Interviewer: The surface in question is a patch of helices and adjoining loops, with leucines and alanines among polar and charged residues. It belongs to a helix-turn-helix protein from Gammaproteobacteria, a predicted DNA-binding transcriptional regulator.

The target sequence is: MNTIGKKIREIRKQRGLTQEQLAAACCLLGFDLSRSTLAKVESQNRQVTDYEIRYFAQALKVSEGDFFINSEQK

The starting binder, a nanobody, is: EVQLVESGGGLVQPGGSLTLSCAASGFTFDDAGDAWYRQAPGKKRELVAAILFGDILIYMDSVKGRFTISRDNAKNSVYLQMNSLRAEDTAVYYCARVSASRPRDPSWGQGTLVTVSS

Modelled complex:
Amino acid sequence: MNTIGKKIREIRKQRGLTQEQLAAACCLLGFDLSRSTLAKVESQNRQVTDYEIRYFAQALKVSEGDFFINSEQK
Amino acid sequence: EVQLVESGGGLVQPGGSLTLSCAASGFTFDDAGDAWYRQAPGKKRELVAAILFGDILIYMDSVKGRFTISRDNAKNSVYLQMNSLRAEDTAVYYCARVSASRPRDPSWGQGTLVTVSS
Repeated sequence: MNTIGKKIREIRKQRGLTQEQLAAACCLLGFDLSRSTLAKVESQNRQVTDYEIRYFAQALKVSEGDFFINSEQK
Repeated sequence: EVQLVESGGGLVQPGGSLTLSCAASGFTFDDAGDAWYRQAPGKKRELVAAILFGDILIYMDSVKGRFTISRDNAKNSVYLQMNSLRAEDTAVYYCARVSASRPRDPSWGQGTLVTVSS
């Protein structure tokens, strides 16, 4: 659970999206997310529910499982 | 300022296809992309599809695999290809320009009616 926020940030940066842009995409999908709340998610100061993971996956064009894959660069 | 003009609506039989077009003029600095919404009689306006930041594609579940949103940046235009149409797709379809800072308050077009009826 804690690593999901780091993975969201990693994938968002790989896609070249700002926090505001990712939050906007999530809002359109039905997940009412502010930029400031997203910043807390990415810094692991807010947990991510199973419901919310679906929105991040769709917005970032990845599968939900991609948030749990260990990175080689660790 | 942004002005949006929809076209391509009409009457179509179930299983049919229709392409909606939206020509935009102008822009704002916080434009995030374009979307199609629809509103059936007695229902709230709902998001159908969006194309954001060049390549983020969003579809409501009931249209996935049947509808395709696309954008022509040179023409400042957005399209919705609708295939395998069903009676429940009957609605007024609205083109929208999405603001990054206010994504639930887009700029709206006038709407184009799509009727799916045998």

How should we read the results?

Designer: Every structure and outcome is computed, with no experimental confirmation. Each candidate is built on the current lead and compared with it, beginning with the starting nanobody, whose placement is uncertain. Numbering is sequential along each chain, without an antibody scheme.

Interviewer: What does p.Gly54Leu do in CDR2?

Designer: Predicted binding is essentially unchanged, so glycine stays. Neither version has a reliable placement to interpret.

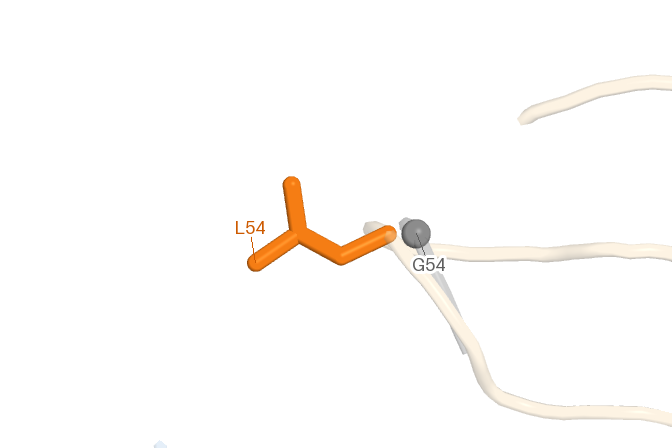
Close-up of p.Gly54Leu, old side chain gray and new orange, with no target residues (blue in other close-ups) near enough to draw. In every panel, a dashed line is a polar contact in that particular model; the text goes by what most predictions agree on, which may be fewer bonds.

Interviewer: And p.Pro103Met, in CDR3?

Designer: It is predicted to be tolerated, without displacing the current lead. The binder's position remains unresolved.

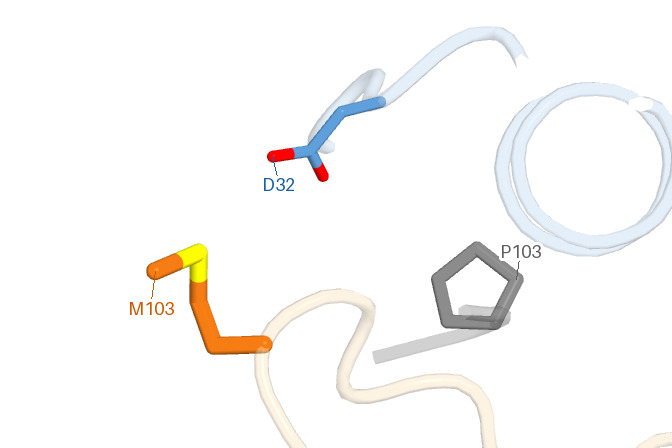
The p.Pro103Met replacement with target Asp32, the old binder overlaid on the new pose.

Interviewer: What about p.Pro103Gly?

Designer: Computed binding goes down. Glycine may loosen the loop, but there are no dependable contacts to support that explanation.

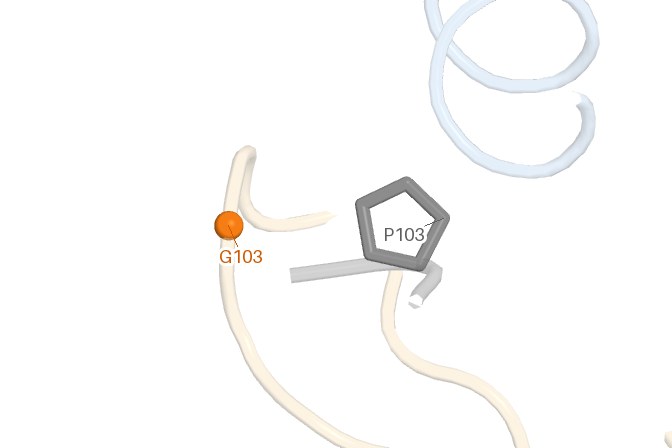
The p.Pro103Gly replacement, the old binder overlaid on the new pose, with no target residue nearby.

Interviewer: How does p.Ile58Val fare in CDR2?

Designer: It outperforms the start in silico and becomes the current lead. The binder now has a credible placement, with its Val58 against target Leu29. Valine is one carbon smaller and may fit better while staying hydrophobic.

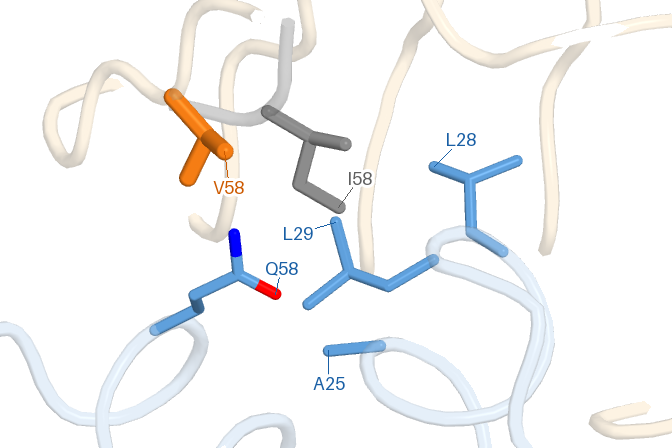
The p.Ile58Val replacement with target Ala25, Leu28, Leu29 and Gln58.

Interviewer: And nearby, p.Ile56Glu?

Designer: Computed binding holds steady, and isoleucine stays. Isoleucine touches target Arg15 and Lys61, whereas glutamate keeps only Lys61 and forms no salt bridge. Hydrogen bonds to target Gln21 and Lys61 arise elsewhere, without net benefit.

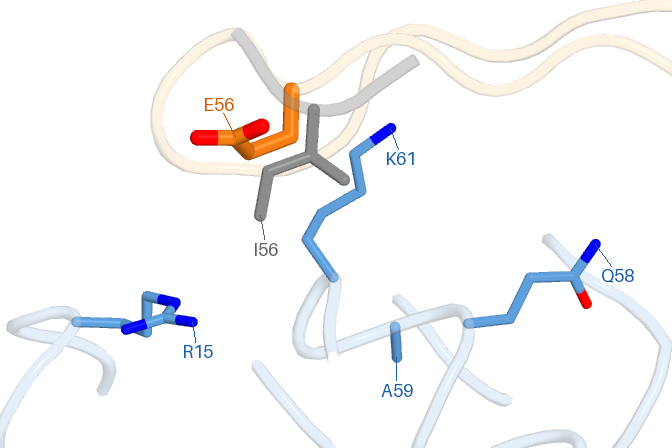
The p.Ile56Glu replacement with target Arg15, Gln58, Ala59 and Lys61.

Interviewer: What happens with p.Phe53Leu?

Designer: Predicted binding is weaker. The CDR2 phenylalanine covers target Leu17, Gln21 and Ala25, and with leucine the placement becomes uncertain. The broad ring seems to help seat this version of the binder.

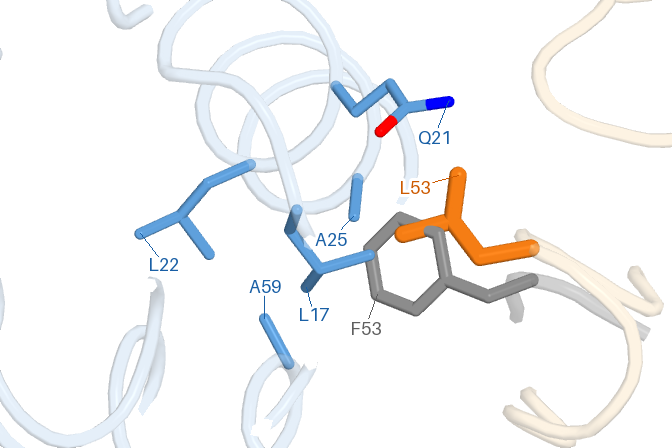
The p.Phe53Leu replacement with target Leu17, Gln21, Leu22, Ala25 and Ala59.

Interviewer: Back in CDR3, what about p.Pro103Ile?

Designer: It underperforms in silico. Proline rests on target Ala24, and isoleucine reaches Leu28 too. However, the binder shifts, and despite new contacts elsewhere, its Ala35, Tyr37 and Leu47 lose interactions with target Leu28 and Leu29, probably a poor trade.

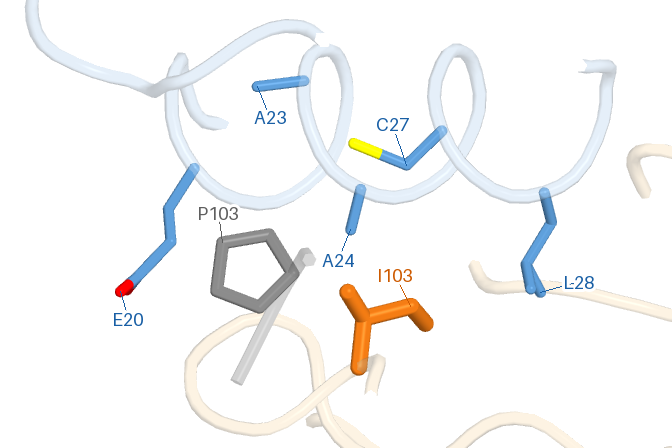
The p.Pro103Ile replacement with target Glu20, Ala23, Ala24, Cys27 and Leu28.

Interviewer: And p.Pro103Gln?

Designer: That is predicted to be severely damaging. No reliable placement remains. A polar amide may be ill-suited to the spot beside target Ala24, though that is conjecture.

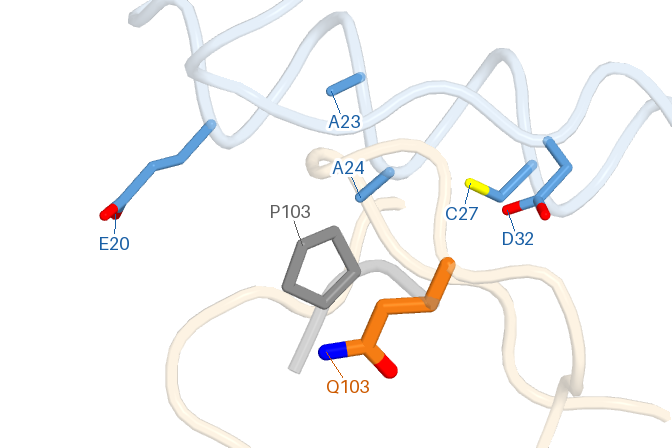
The p.Pro103Gln candidate overlaid on the earlier pose, with target Glu20, Ala23, Ala24, Cys27 and Asp32.

Interviewer: Next door, what does p.Arg104Ser do?

Designer: Computed binding goes down. Arginine forms a salt bridge with target Asp32 and lies against Cys27 and Ser34. Short, uncharged serine only grazes Cys27 and Asp32, suggesting that reach and positive charge matter.

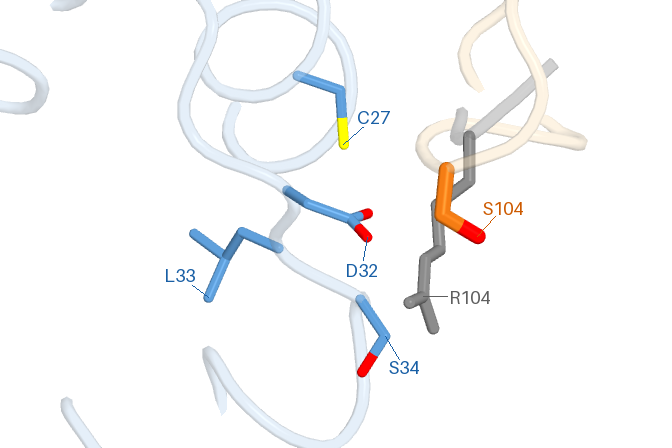
The p.Arg104Ser replacement with target Cys27, Asp32, Leu33 and Ser34.

Interviewer: How about p.Asp34Ile in CDR1?

Designer: This candidate underperforms in silico. Aspartate just brushes target Leu28, and isoleucine makes no lasting contact. The cost looks indirect: the binder shifts, again losing the interactions of its Ala35, Tyr37 and Leu47 with target Leu28 and Leu29.

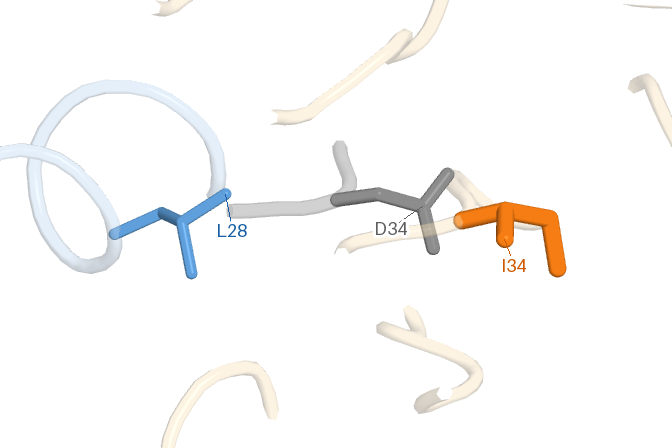
The p.Asp34Ile replacement with target Leu28.

Interviewer: What comes of p.Ile56Asn?

Designer: It is predicted to be advantageous and joins Val58 in the current lead. Asparagine gives up target Arg15, keeps Lys61, and hydrogen-bonds to the target backbone at Gln58 and Ala59. Neither isoleucine nor glutamate makes those bonds, which may explain the gain. Binder Asp31 also bonds to target Gln21.

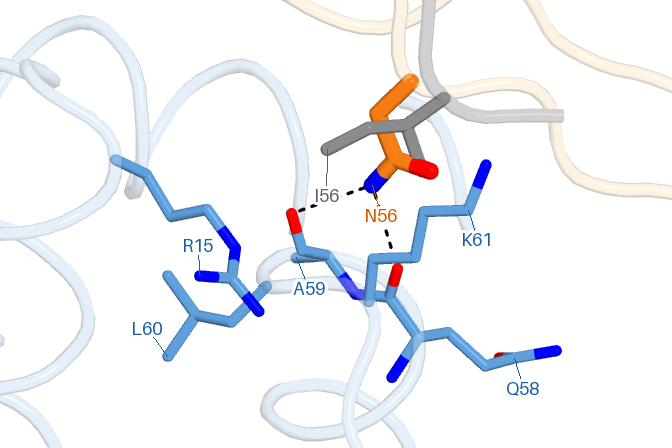
The p.Ile56Asn replacement with target Arg15, Gln58, Ala59, Leu60 and Lys61.

Interviewer: What does p.Pro103Met do in this setting?

Designer: Predicted binding is about the same, so proline stays. Proline touches target Ala23 and Ala24, while methionine has no consistent partner. Those contacts therefore seem dispensable, and cannot alone explain the other results at this position.

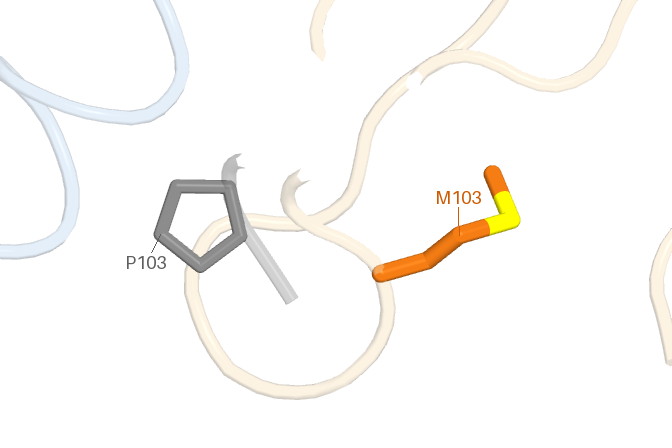
The p.Pro103Met replacement, the old binder overlaid on the new pose, with no target residue nearby.

Interviewer: And p.Leu52Arg in CDR2?

Designer: Computed binding goes down sharply. Leucine sits against target Ala25 and Leu29, and with arginine the binder cannot be placed reliably. This nonpolar patch probably accommodates a long, charged side chain poorly.

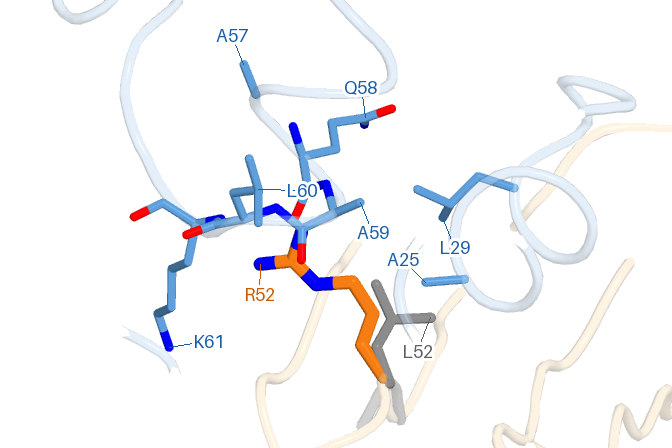
The p.Leu52Arg candidate overlaid on the earlier pose, with target Ala25, Leu29 and Ala57 through Lys61.

Interviewer: How does p.Gly54Leu fare on the current lead?

Designer: Predicted binding is stronger, and the replacement is carried forward. Glycine scarcely reaches target Leu17, whereas leucine nestles among Arg15, Leu17, Leu60 and Lys61. That apparently outweighs losing the bond from binder Asn56 to target Ala59. The same replacement is neutral in the starting nanobody, so its benefit may require an already seated loop.

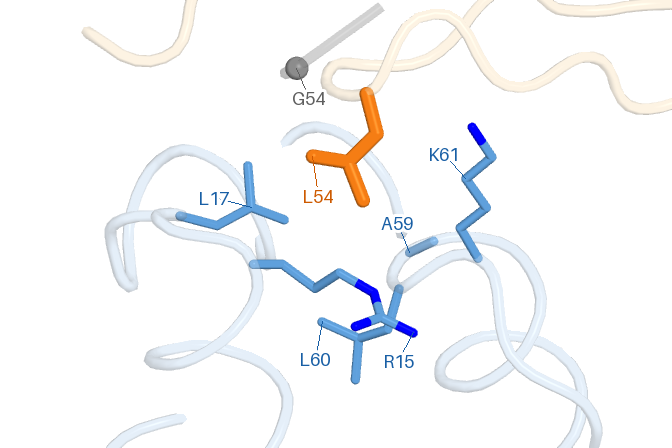
The p.Gly54Leu replacement with target Arg15, Leu17, Ala59, Leu60 and Lys61.

Interviewer: What about p.Asp31Ile in CDR1?

Designer: It underperforms in silico by a wide margin. Aspartate touches and hydrogen-bonds to target Gln21, while isoleucine finds no stable partner. Contacts also change elsewhere, including losses in CDR3, so the missing bond may be only part of the cost.

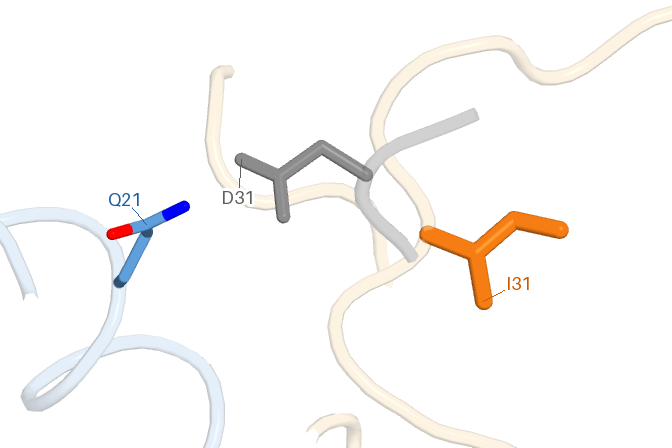
The p.Asp31Ile replacement with target Gln21.

Interviewer: And p.Phe53Leu at this stage?

Designer: It is predicted to be tolerated, though phenylalanine stays. The ring contacts target Gln21, Ala24 and Ala25, and leucine contacts Leu17 and Gln21. Binder Asp31 loses its hydrogen bond, while binder Asn56 regains one to target Ala59. The remodelled CDR2 may now depend less on the ring.

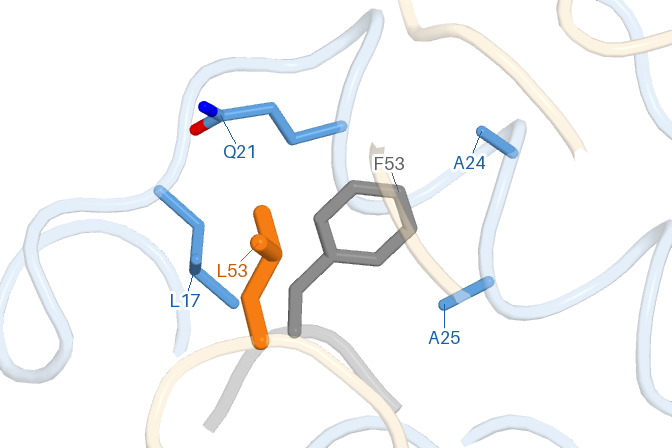
The p.Phe53Leu replacement with target Leu17, Gln21, Ala24 and Ala25.

Interviewer: What does p.Gly33Ile do in CDR1?

Designer: Predicted binding is much weaker. Glycine only skims target Leu28, while isoleucine presses against Ala25 and Leu28. But binder Leu52 loses target Ala25 and Leu29, and binder Val98 loses target Ala24. The added bulk seems to crowd out existing packing.

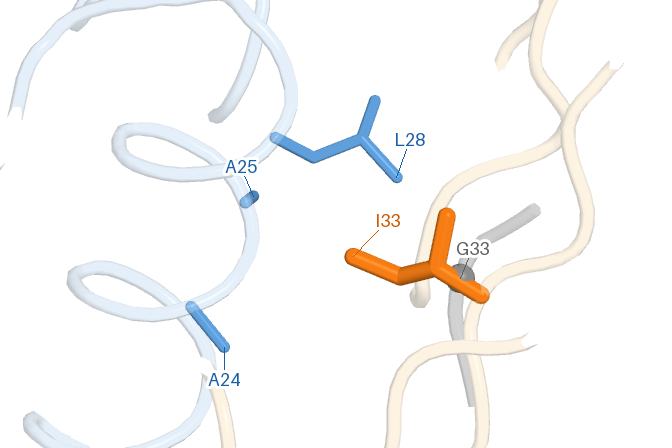
The p.Gly33Ile replacement with target Ala24, Ala25 and Leu28.

Interviewer: And p.Val58Lys?

Designer: It is predicted to be highly damaging. Lysine keeps valine's contact with target Leu29 but loses target Gln58. Binder Asp31 loses its bond to target Gln21, and binder Phe53 trades target Gln21 and Ala24 for Leu17. Extra length and charge beside a leucine may disturb the wider interface.

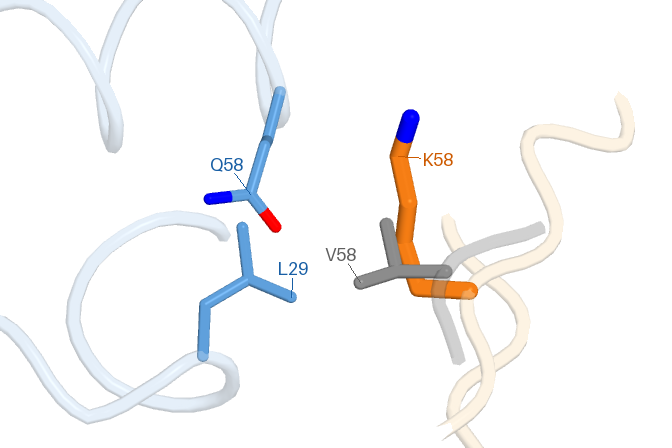
The p.Val58Lys replacement with target Leu29 and Gln58.

Interviewer: Which design is best overall?

Designer: The one carrying p.Gly54Leu + p.Asn56-containing CDR2 changes, in full p.Gly54Leu + p.Ile56Asn + p.Ile58Val. It far outperforms the start in silico, with moderate confidence in its modelled interface.

Its sequence is: EVQLVESGGGLVQPGGSLTLSCAASGFTFDDAGDAWYRQAPGKKRELVAAILFLDNLVYMDSVKGRFTISRDNAKNSVYLQMNSLRAEDTAVYYCARVSASRPRDPSWGQGTLVTVSS

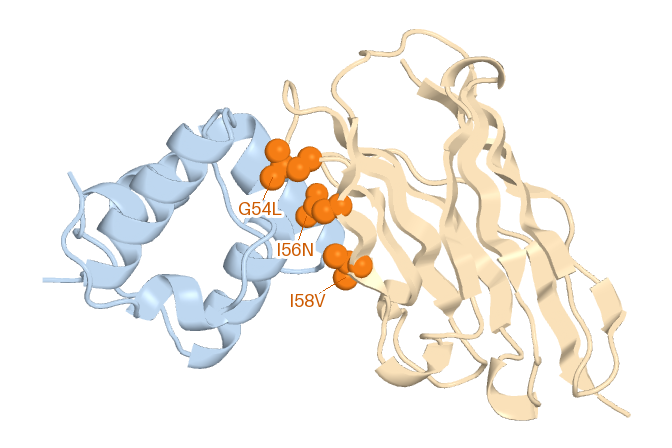
The whole final complex, target pale blue and binder pale orange, with side chains that differ from the start as orange spheres.

Interviewer: What does this target want from a binder?

Designer: The predictions favor closely fitted nonpolar side chains over target Ala24, Ala25, Leu28 and Leu29. Binder Ala35, Leu47, Leu52, Phe53, Val58 and Val98 supply them, while Leu54 extends the coverage to target Leu17 and Leu60.

Around that patch, they favor specific polar partners: binder Asp31 for target Gln21, framework Tyr37 for the target backbone at Leu28 and Gly30, binder Asn56 for the target backbone at Gln58, and binder Arg104 for target Asp32.

On the binder, they favor keeping glycine at 33, aspartate at 34, and proline or methionine at 103. They disfavor long, positively charged side chains at 52 and 58, removing the polar partners at 31 and 104, and bulk that gains a local contact at the expense of the existing hold on target Leu28 and Leu29.